Scientist: The target is NifW, a nitrogenase-stabilizing protein from Gammaproteobacteria.

Target sequence: MNQSTIQQVIANFTSIEQALEHFEIEFDSKFINEYRVPLMKRFNGNLILAKPDDWFSARRALKNAYCKIQRGRLDPHTRSACRGCTTCQRR

Starting nanobody: QVQLVETGGGLVQTGGSLRLSCKASGRTSDIATMGWFRQAPGKERDFVAKINLIFSITTYADSVKGRFTISRDNASNMVYLLMNNLKPEDTAVYYCAADSVFSFANIDGLEDAYWGQGTQVTVSS

The predicted pose of the binder on its target:
Amino acid sequence: MNQSTIQQVIANFTSIEQALEHFEIEFDSKFINEYRVPLMKRFNGNLILAKPDDWFSARRALKNAYCKIQRGRLDPHTRSACRGCTTCQRR
Amino acid sequence: QVQLVETGGGLVQTGGSLRLSCKASGRTSDIATMGWFRQAPGKERDFVAKINLIFSITTYADSVKGRFTISRDNASNMVYLLMNNLKPEDTAVYYCAADSVFSFANIDGLEDAYWGQGTQVTVSS
Repeated sequence: MNQSTIQQVIANFTSIEQALEHFEIEFDSKFINEYRVPLMKRFNGNLILAKPDDWFSARRALKNAYCKIQRGRLDPHTRSACRGCTTCQRR
Repeated sequence: QVQLVETGGGLVQTGGSLRLSCKASGRTSDIATMGWFRQAPGKERDFVAKINLIFSITTYADSVKGRFTISRDNASNMVYLLMNNLKPEDTAVYYCAADSVFSFANIDGLEDAYWGQGTQVTVSS
């Protein structure tokens, strides 16, 4: 059996909050409570595509899912105006 | 909406073997984990085995390690539990479970899980 340590960690998460905490991704609890299901679905999809085998690539899969959902919540014409949303700033 | 149907239960003698099957149907694309639990009369429902469908990682209860094997058919929504060297204490109703979360770490985390109706396994002396 040659399964990576991070894949075993991911397989044993019991909540998306546990995953966000493990990967050191800041999150707004109110946002998570509202968007839990679509976030979990997008994370699962990213994991299927990337099949990450290290902490950084797994973190990227979750961060990309979180930021995609967050951008979908905001008006497309005005990118993030969120005063505390530093997690998804790439520029 | 996911439906789970177990088959393969029955009566078997000590030392025998059975293979349980669980077919998932409906909106199965969100399911990340499938597994098996069992409940003997007068006892709480106990974890038996699970498989993570993304990474194919399997986990077993200590009482069944080396005797039971959980597997999946990648071409279908089927999960199997091969039970070898059965003992009277394995007698229980076996339930298939599926969840969109990554783990069945404990029963408290299963409130949103999908469950089958159960199949009886009886191991005679």

Where is the site?

Colleague: It spans target helices around Ile10 and Met40 to Ile48, plus the loop at Phe13. The binder, numbered sequentially, approaches mainly through CDR2 and CDR3. All structures and outcomes here are computed predictions rather than measurements.

Scientist: The first round is p.Phe55Leu, in CDR2, where phenylalanine touches target Gln7, Ile10 and Leu47. How does affinity change?

Colleague: Predicted affinity falls sharply, so the start remains the baseline. No reliable pose emerges; leucine may be too small for this patch.

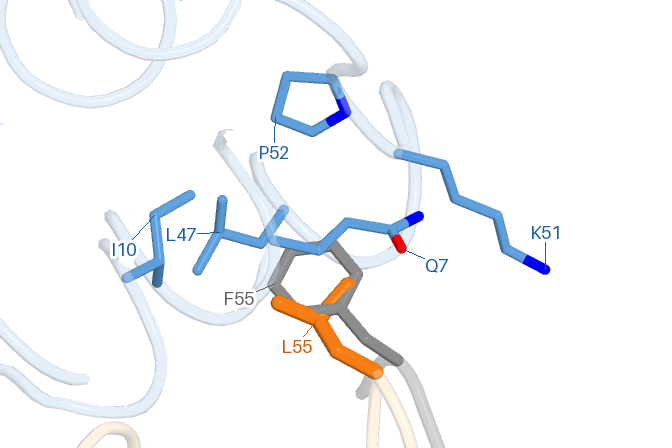
The p.Phe55Leu edit, old side chain gray and new orange, with target Gln7, Ile10 and Leu47 in blue. These views use one predicted model apiece and draw its polar contacts as dashes; the text follows the consensus of the predictions, so the two can differ.

Scientist: CDR3's Val101 touches target Met40. Is p.Val101Phe an improvement?

Colleague: Yes, a predicted improvement, and it becomes the baseline. The ring keeps Met40 and reaches target Phe13 through Ile16, probably filling space valine leaves empty.

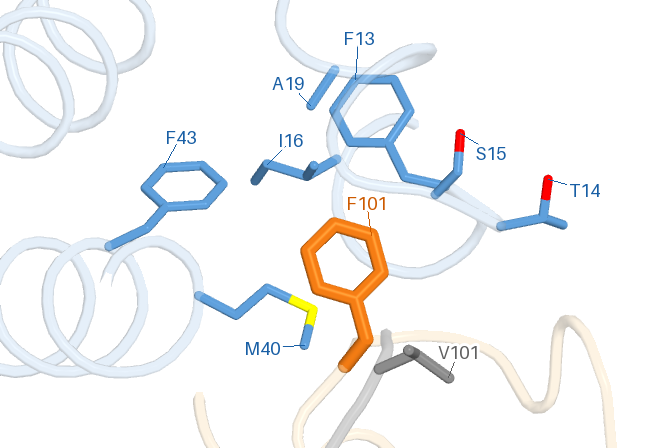
The p.Val101Phe edit with target Phe13, Ile16 and Met40.

Scientist: Binder Asn52 touches target Ala11, Phe101 occupies that patch, and Ser103 meets target Thr14. Would p.Asn52Thr+p.Phe101Leu+p.Ser103Asn beat the baseline?

Colleague: It is expected to fall far short, with no dependable pose. Losing the ring may contribute, but the edits aren't separable.

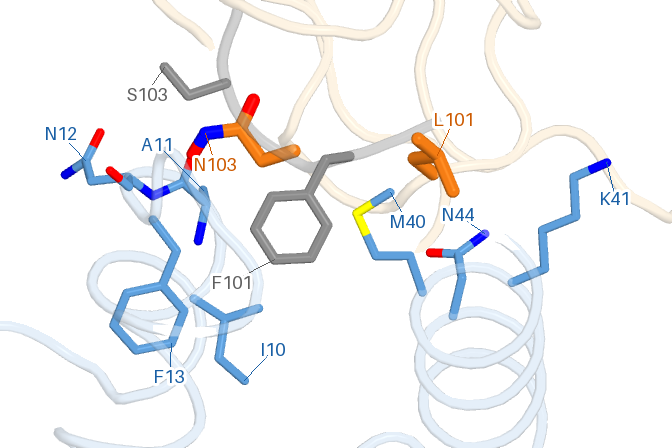
The p.Phe101Leu+p.Ser103Asn edits with target Phe13 and Met40.

Scientist: Binder Phe55 now also reaches target Lys51 and Pro52. How does p.Phe55Trp stack up?

Colleague: Behind the baseline, as modelled. Tryptophan keeps the other partners but loses Lys51. Given leucine's result, phenylalanine's shape seems to fit best.

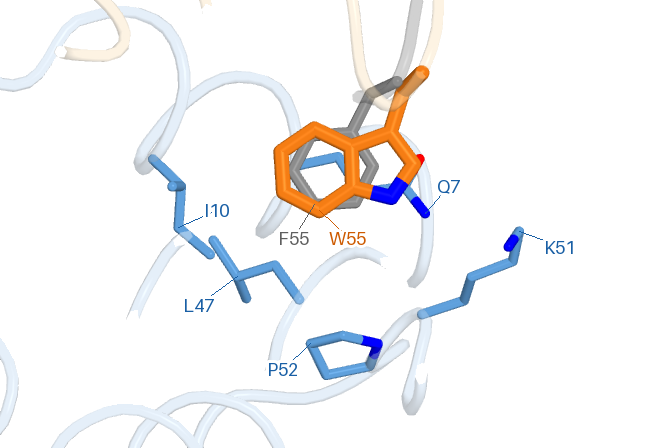
The p.Phe55Trp edit with target Leu47, Lys51 and Pro52.

Scientist: CDR1's Arg27 lies near target Lys41, both positive. What is the impact of p.Arg27Glu?

Colleague: Predicted to be negligible, so arginine stays. Glutamate finds no lasting partner, suggesting the repulsion matters little.

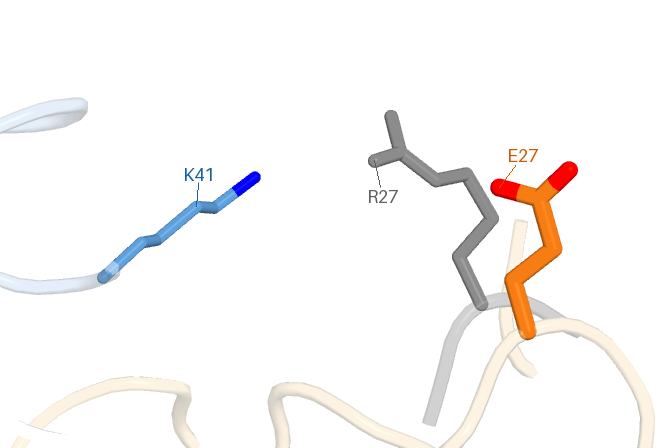
The p.Arg27Glu edit with target Lys41.

Scientist: How does p.Phe55Asp+p.Phe101Tyr+p.Ser103Asn fare, replacing residues against target Leu47, Met40 and Thr14, respectively?

Colleague: Far worse in the predictions, with no settled pose. Burying aspartate's charge against hydrophobic residues is one possible cost.

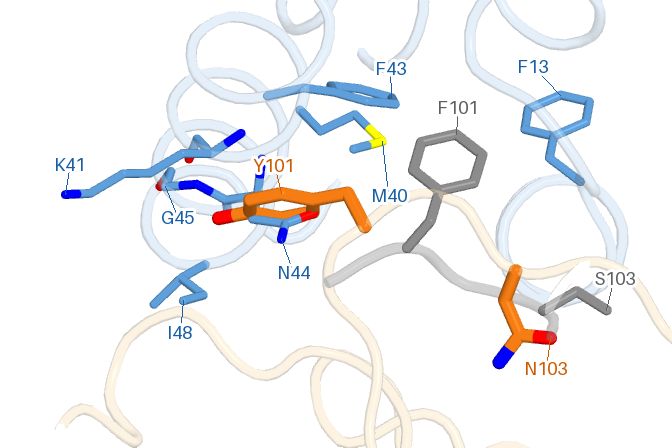
The p.Phe101Tyr+p.Ser103Asn edits, overlaid on the earlier pose, with target Met40 and Asn44.

Scientist: Beside binder Phe101, Phe102 touches target Ile10, Ala11, Phe43 and Leu47; binder Ala105 meets target Thr14. How does p.Phe101Ile+p.Phe102Gln+p.Ala105Thr change affinity?

Colleague: Computed affinity drops greatly, and the pose is uncertain. Removing both rings may sacrifice too much hydrophobic surface.

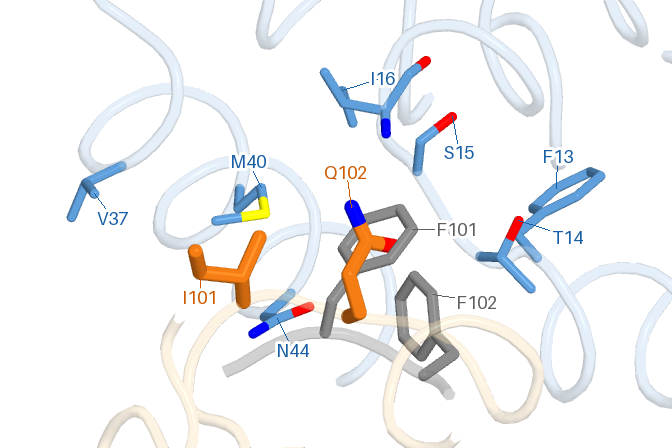
The p.Phe101Ile+p.Phe102Gln edits, overlaid on the earlier pose, with target Phe13 and Met40.

Scientist: Binder Phe101, Ser103 and Ala105 all touch target Thr14. Does p.Phe101Val+p.Ser103Trp+p.Ala105Asp improve binding?

Colleague: No, a large predicted regression. Trp103 takes over the ring's patch, Val101 keeps only target Met40, and Asp105 has no stable partner. Binder Asp30 loses its salt bridge. Covering the patch from another position apparently doesn't compensate.

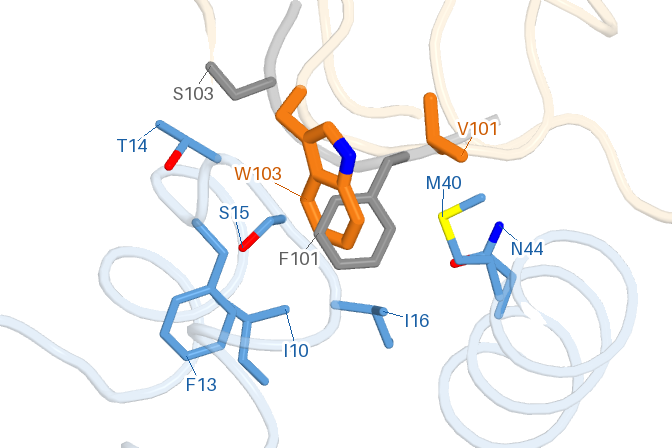
The p.Phe101Val+p.Ser103Trp edits with target Phe13, Ile16 and Met40.

Scientist: How does p.Ala105Gly compare, removing the methyl beside target Thr14?

Colleague: Roughly level, as modelled; alanine stays. Glycine only grazes Thr14, so that methyl seems dispensable.

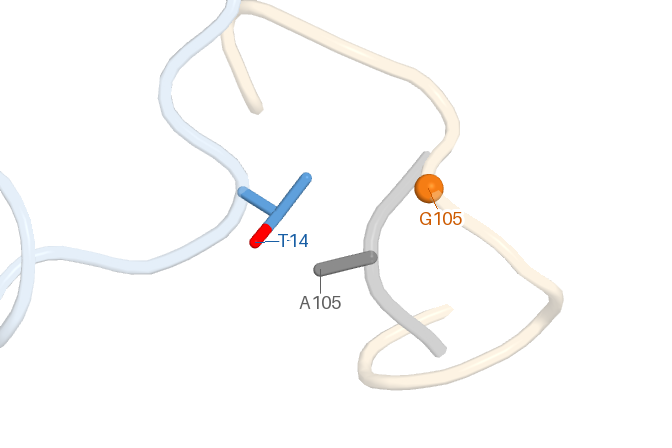
The p.Ala105Gly edit with target Thr14.

Scientist: Would p.Phe55Lys+p.Phe101Asn+p.Ser103Thr, again replacing partners of target Leu47, Met40 and Thr14, beat the baseline?

Colleague: It is predicted to fall far short, without a trustworthy pose. Polar replacements for both rings probably suit these hydrophobic patches poorly.

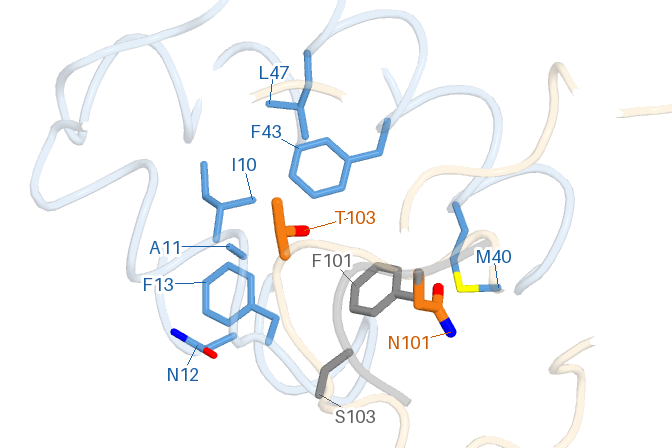
The p.Phe101Asn+p.Ser103Thr edits, overlaid on the earlier pose, with target Phe13 and Met40.

Scientist: How does p.Phe102Val stack up, removing the ring against target Ile10, Ala11, Phe43 and Leu47?

Colleague: Ahead in the predictions, making it the baseline. Valine touches only Ile10, but binder Ser103 gains hydrogen bonds to the target backbone at Ala11 and Phe13. A smaller neighbour may let serine settle closer.

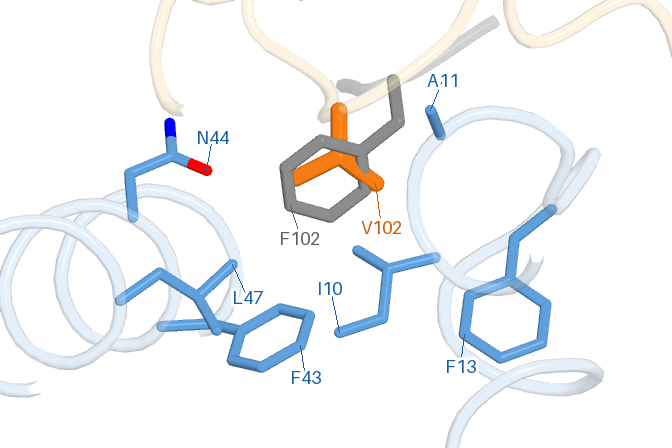
The p.Phe102Val edit with target Ile10, Phe43 and Leu47.

Scientist: Binder Asp30 pairs with target Lys41, Ala32 grazes target Asn44, and Phe101 spans its patch. What is the impact of p.Asp30Glu+p.Ala32Arg+p.Phe101Tyr?

Colleague: Strongly negative, as computed. The pose shifts: Glu30 disengages, Arg32 meets target Ile48, and Tyr101 lies against target Met40, Lys41 and Asn44. Added bulk may displace the binder.

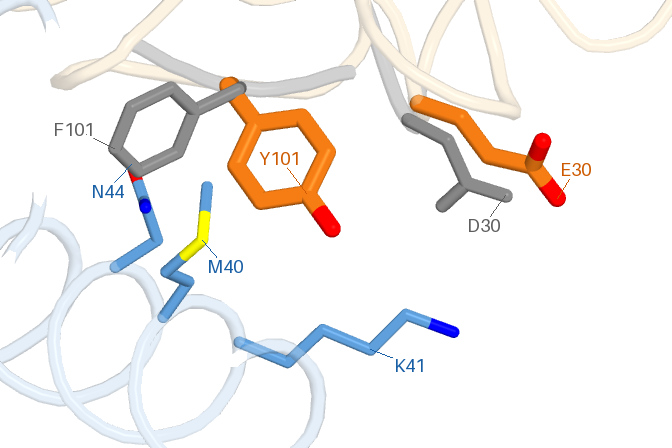
The p.Asp30Glu+p.Phe101Tyr edits, old binder overlaid on the new pose, with target Met40, Lys41 and Asn44.

Scientist: CDR2's Ile57 rests on target Gln7, Gln8 and Ala11. How does p.Ile57Gln fare?

Colleague: Far worse, by prediction. Glutamine loses Gln7; this helix face probably prefers a compact, nonpolar partner.

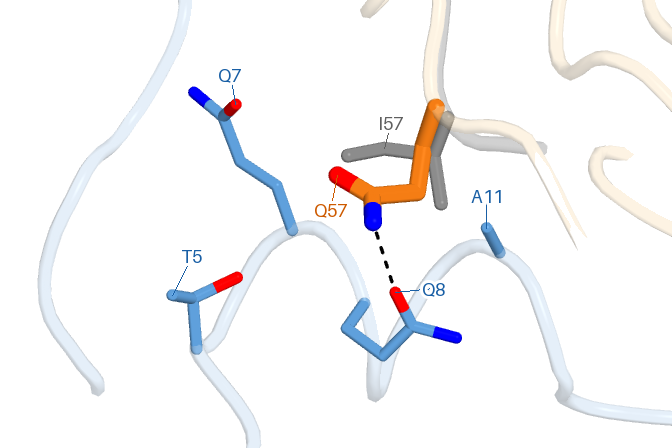
The p.Ile57Gln edit with target Gln7, Gln8 and Ala11.

Scientist: CDR3's Phe104 only brushes target Phe13 and Thr14. How does p.Phe104Met change affinity?

Colleague: It lowers predicted affinity. Methionine makes no persistent contact, but so little is lost that contacts don't explain the drop.

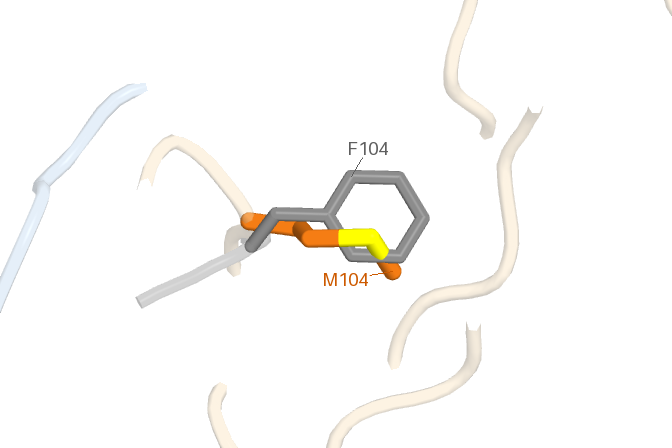
The p.Phe104Met edit, with no target residue close enough to draw.

Scientist: Is p.Asp30Gly an improvement, given aspartate's salt bridge to target Lys41?

Colleague: No, modelled binding is neither better nor worse, and aspartate stays. Glycine merely skims target Asn44. The bridge may add little because water competes for both charges.

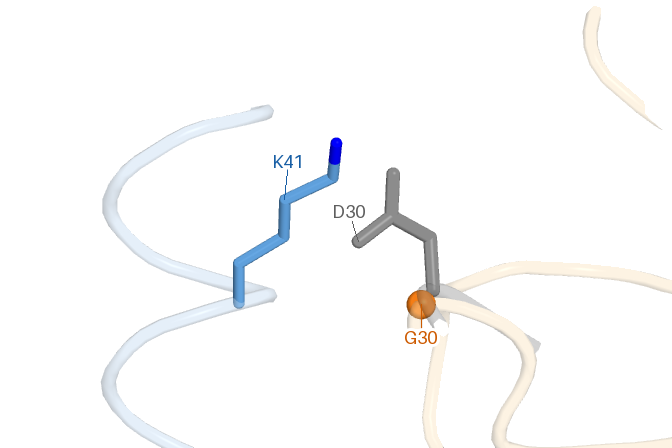
The p.Asp30Gly edit with target Lys41.

Scientist: Binder Ser103 touches target Asn12 and hydrogen-bonds to the backbone on either side. Would p.Ser103Thr beat the baseline?

Colleague: It is expected to fall far short. Threonine touches target Phe13 but loses the hydrogen bonds, perhaps because its extra methyl crowds the hydroxyl out of position.

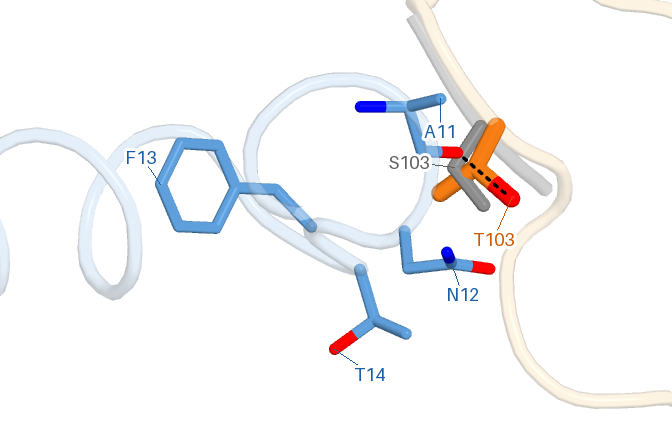
The p.Ser103Thr edit with target Ala11, Asn12 and Phe13.

Scientist: Binder Ile57 sits against target Gln7, Gln8 and Ala11; in CDR3, Asn106 grazes target Thr14 and Ile107 has no regular partner. How does p.Ile57Val+p.Asn106Ile+p.Ile107Asp stack up?

Colleague: Ahead, as predicted, and it becomes the baseline. Val57 keeps the same partners. Ile106 and Asp107 form backbone-to-backbone hydrogen bonds with Thr14, and Asp107 bonds to it further. Binder Asp108 gains a salt bridge to target Arg36, though near negatively charged target Glu17. The loop pairing plausibly helps, but no single edit can take credit.

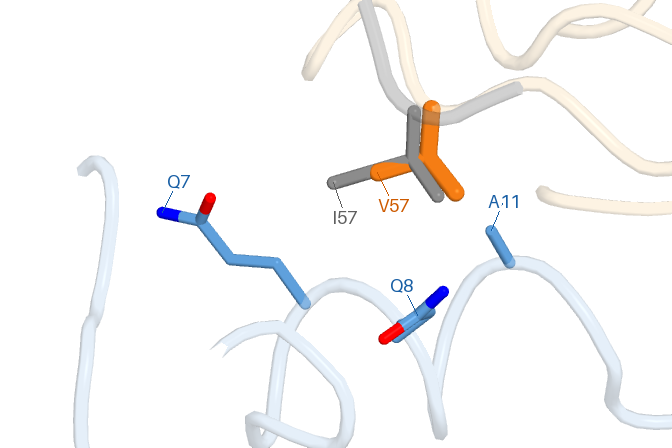
The p.Ile57Val edit with target Gln7, Gln8 and Ala11.

Scientist: CDR2's Asn52 touches target Ala11. What is the impact of p.Asn52Phe?

Colleague: Strongly negative in the predictions, with no credible pose. There is probably no room for a ring.

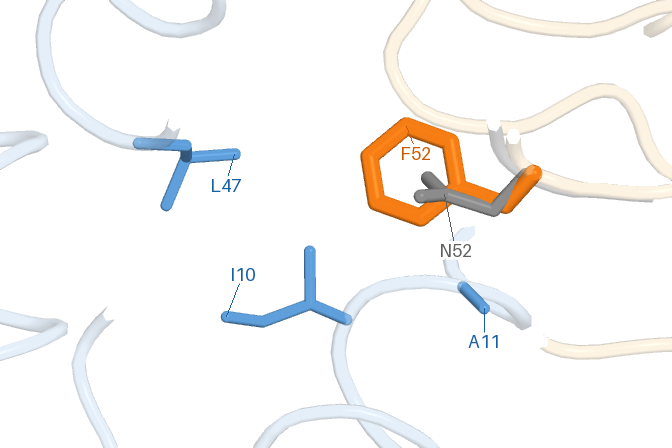
The p.Asn52Phe edit with target Ile10, Ala11 and Leu47.

Scientist: How does p.Phe104Leu fare this round, replacing the ring that brushes target Phe13 and Thr14?

Colleague: Far worse, as modelled. Leucine holds no contact, binder Asp107 loses target Ser15, and binder Asp108 sits less snugly against target Arg36. With methionine also behind, the ring may support CDR3's shape.

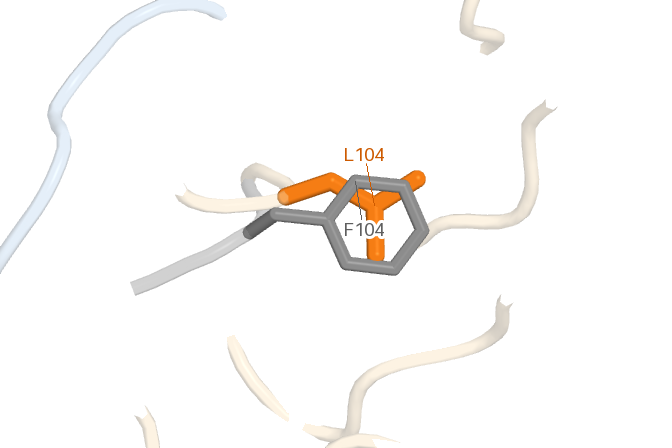
The p.Phe104Leu edit, with no target residue close enough to draw.

Scientist: Which design is best overall?

Colleague: The one carrying p.Ile57Val+p.Val101Phe+p.Phe102Val+p.Asn106Ile+p.Ile107Asp. It is predicted to bind far better than the start, with a confidently modelled interface.

Final sequence: QVQLVETGGGLVQTGGSLRLSCKASGRTSDIATMGWFRQAPGKERDFVAKINLIFSVTTYADSVKGRFTISRDNASNMVYLLMNNLKPEDTAVYYCAADSFVSFAIDDGLEDAYWGQGTQVTVSS

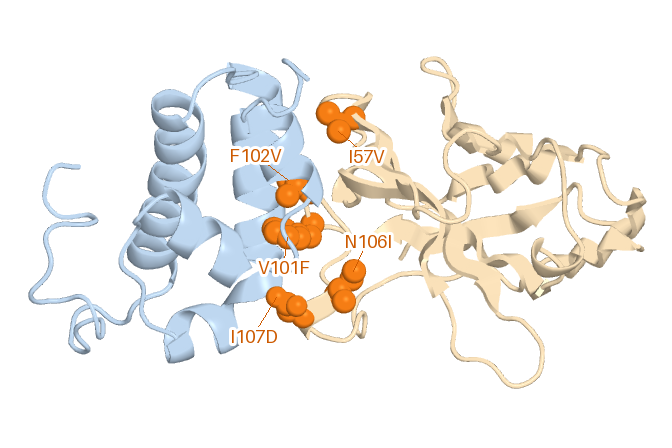
The final complex, target pale blue and binder pale orange, with side chains differing from the start as orange spheres.

Scientist: What does this target want from a binder?

Colleague: The predictions favor phenylalanine at binder position 55, against target Ile10 and Leu47, and at 101, against target Ile16 and Met40. They favor a compact valine at 102, serine at 103 to reach the target backbone, and a branched nonpolar residue at 57. Binder Ile106 and Asp107, assessed only alongside Val57, pair with the target's Thr14 loop, and binder Phe104 is worth keeping despite scant contact.

The single edits at binder positions 27, 30 and 105 make little computed difference. The predictions argue against a ring at 52, threonine at 103, glutamine at 57, and replacing the rings at 55, 101 or 104.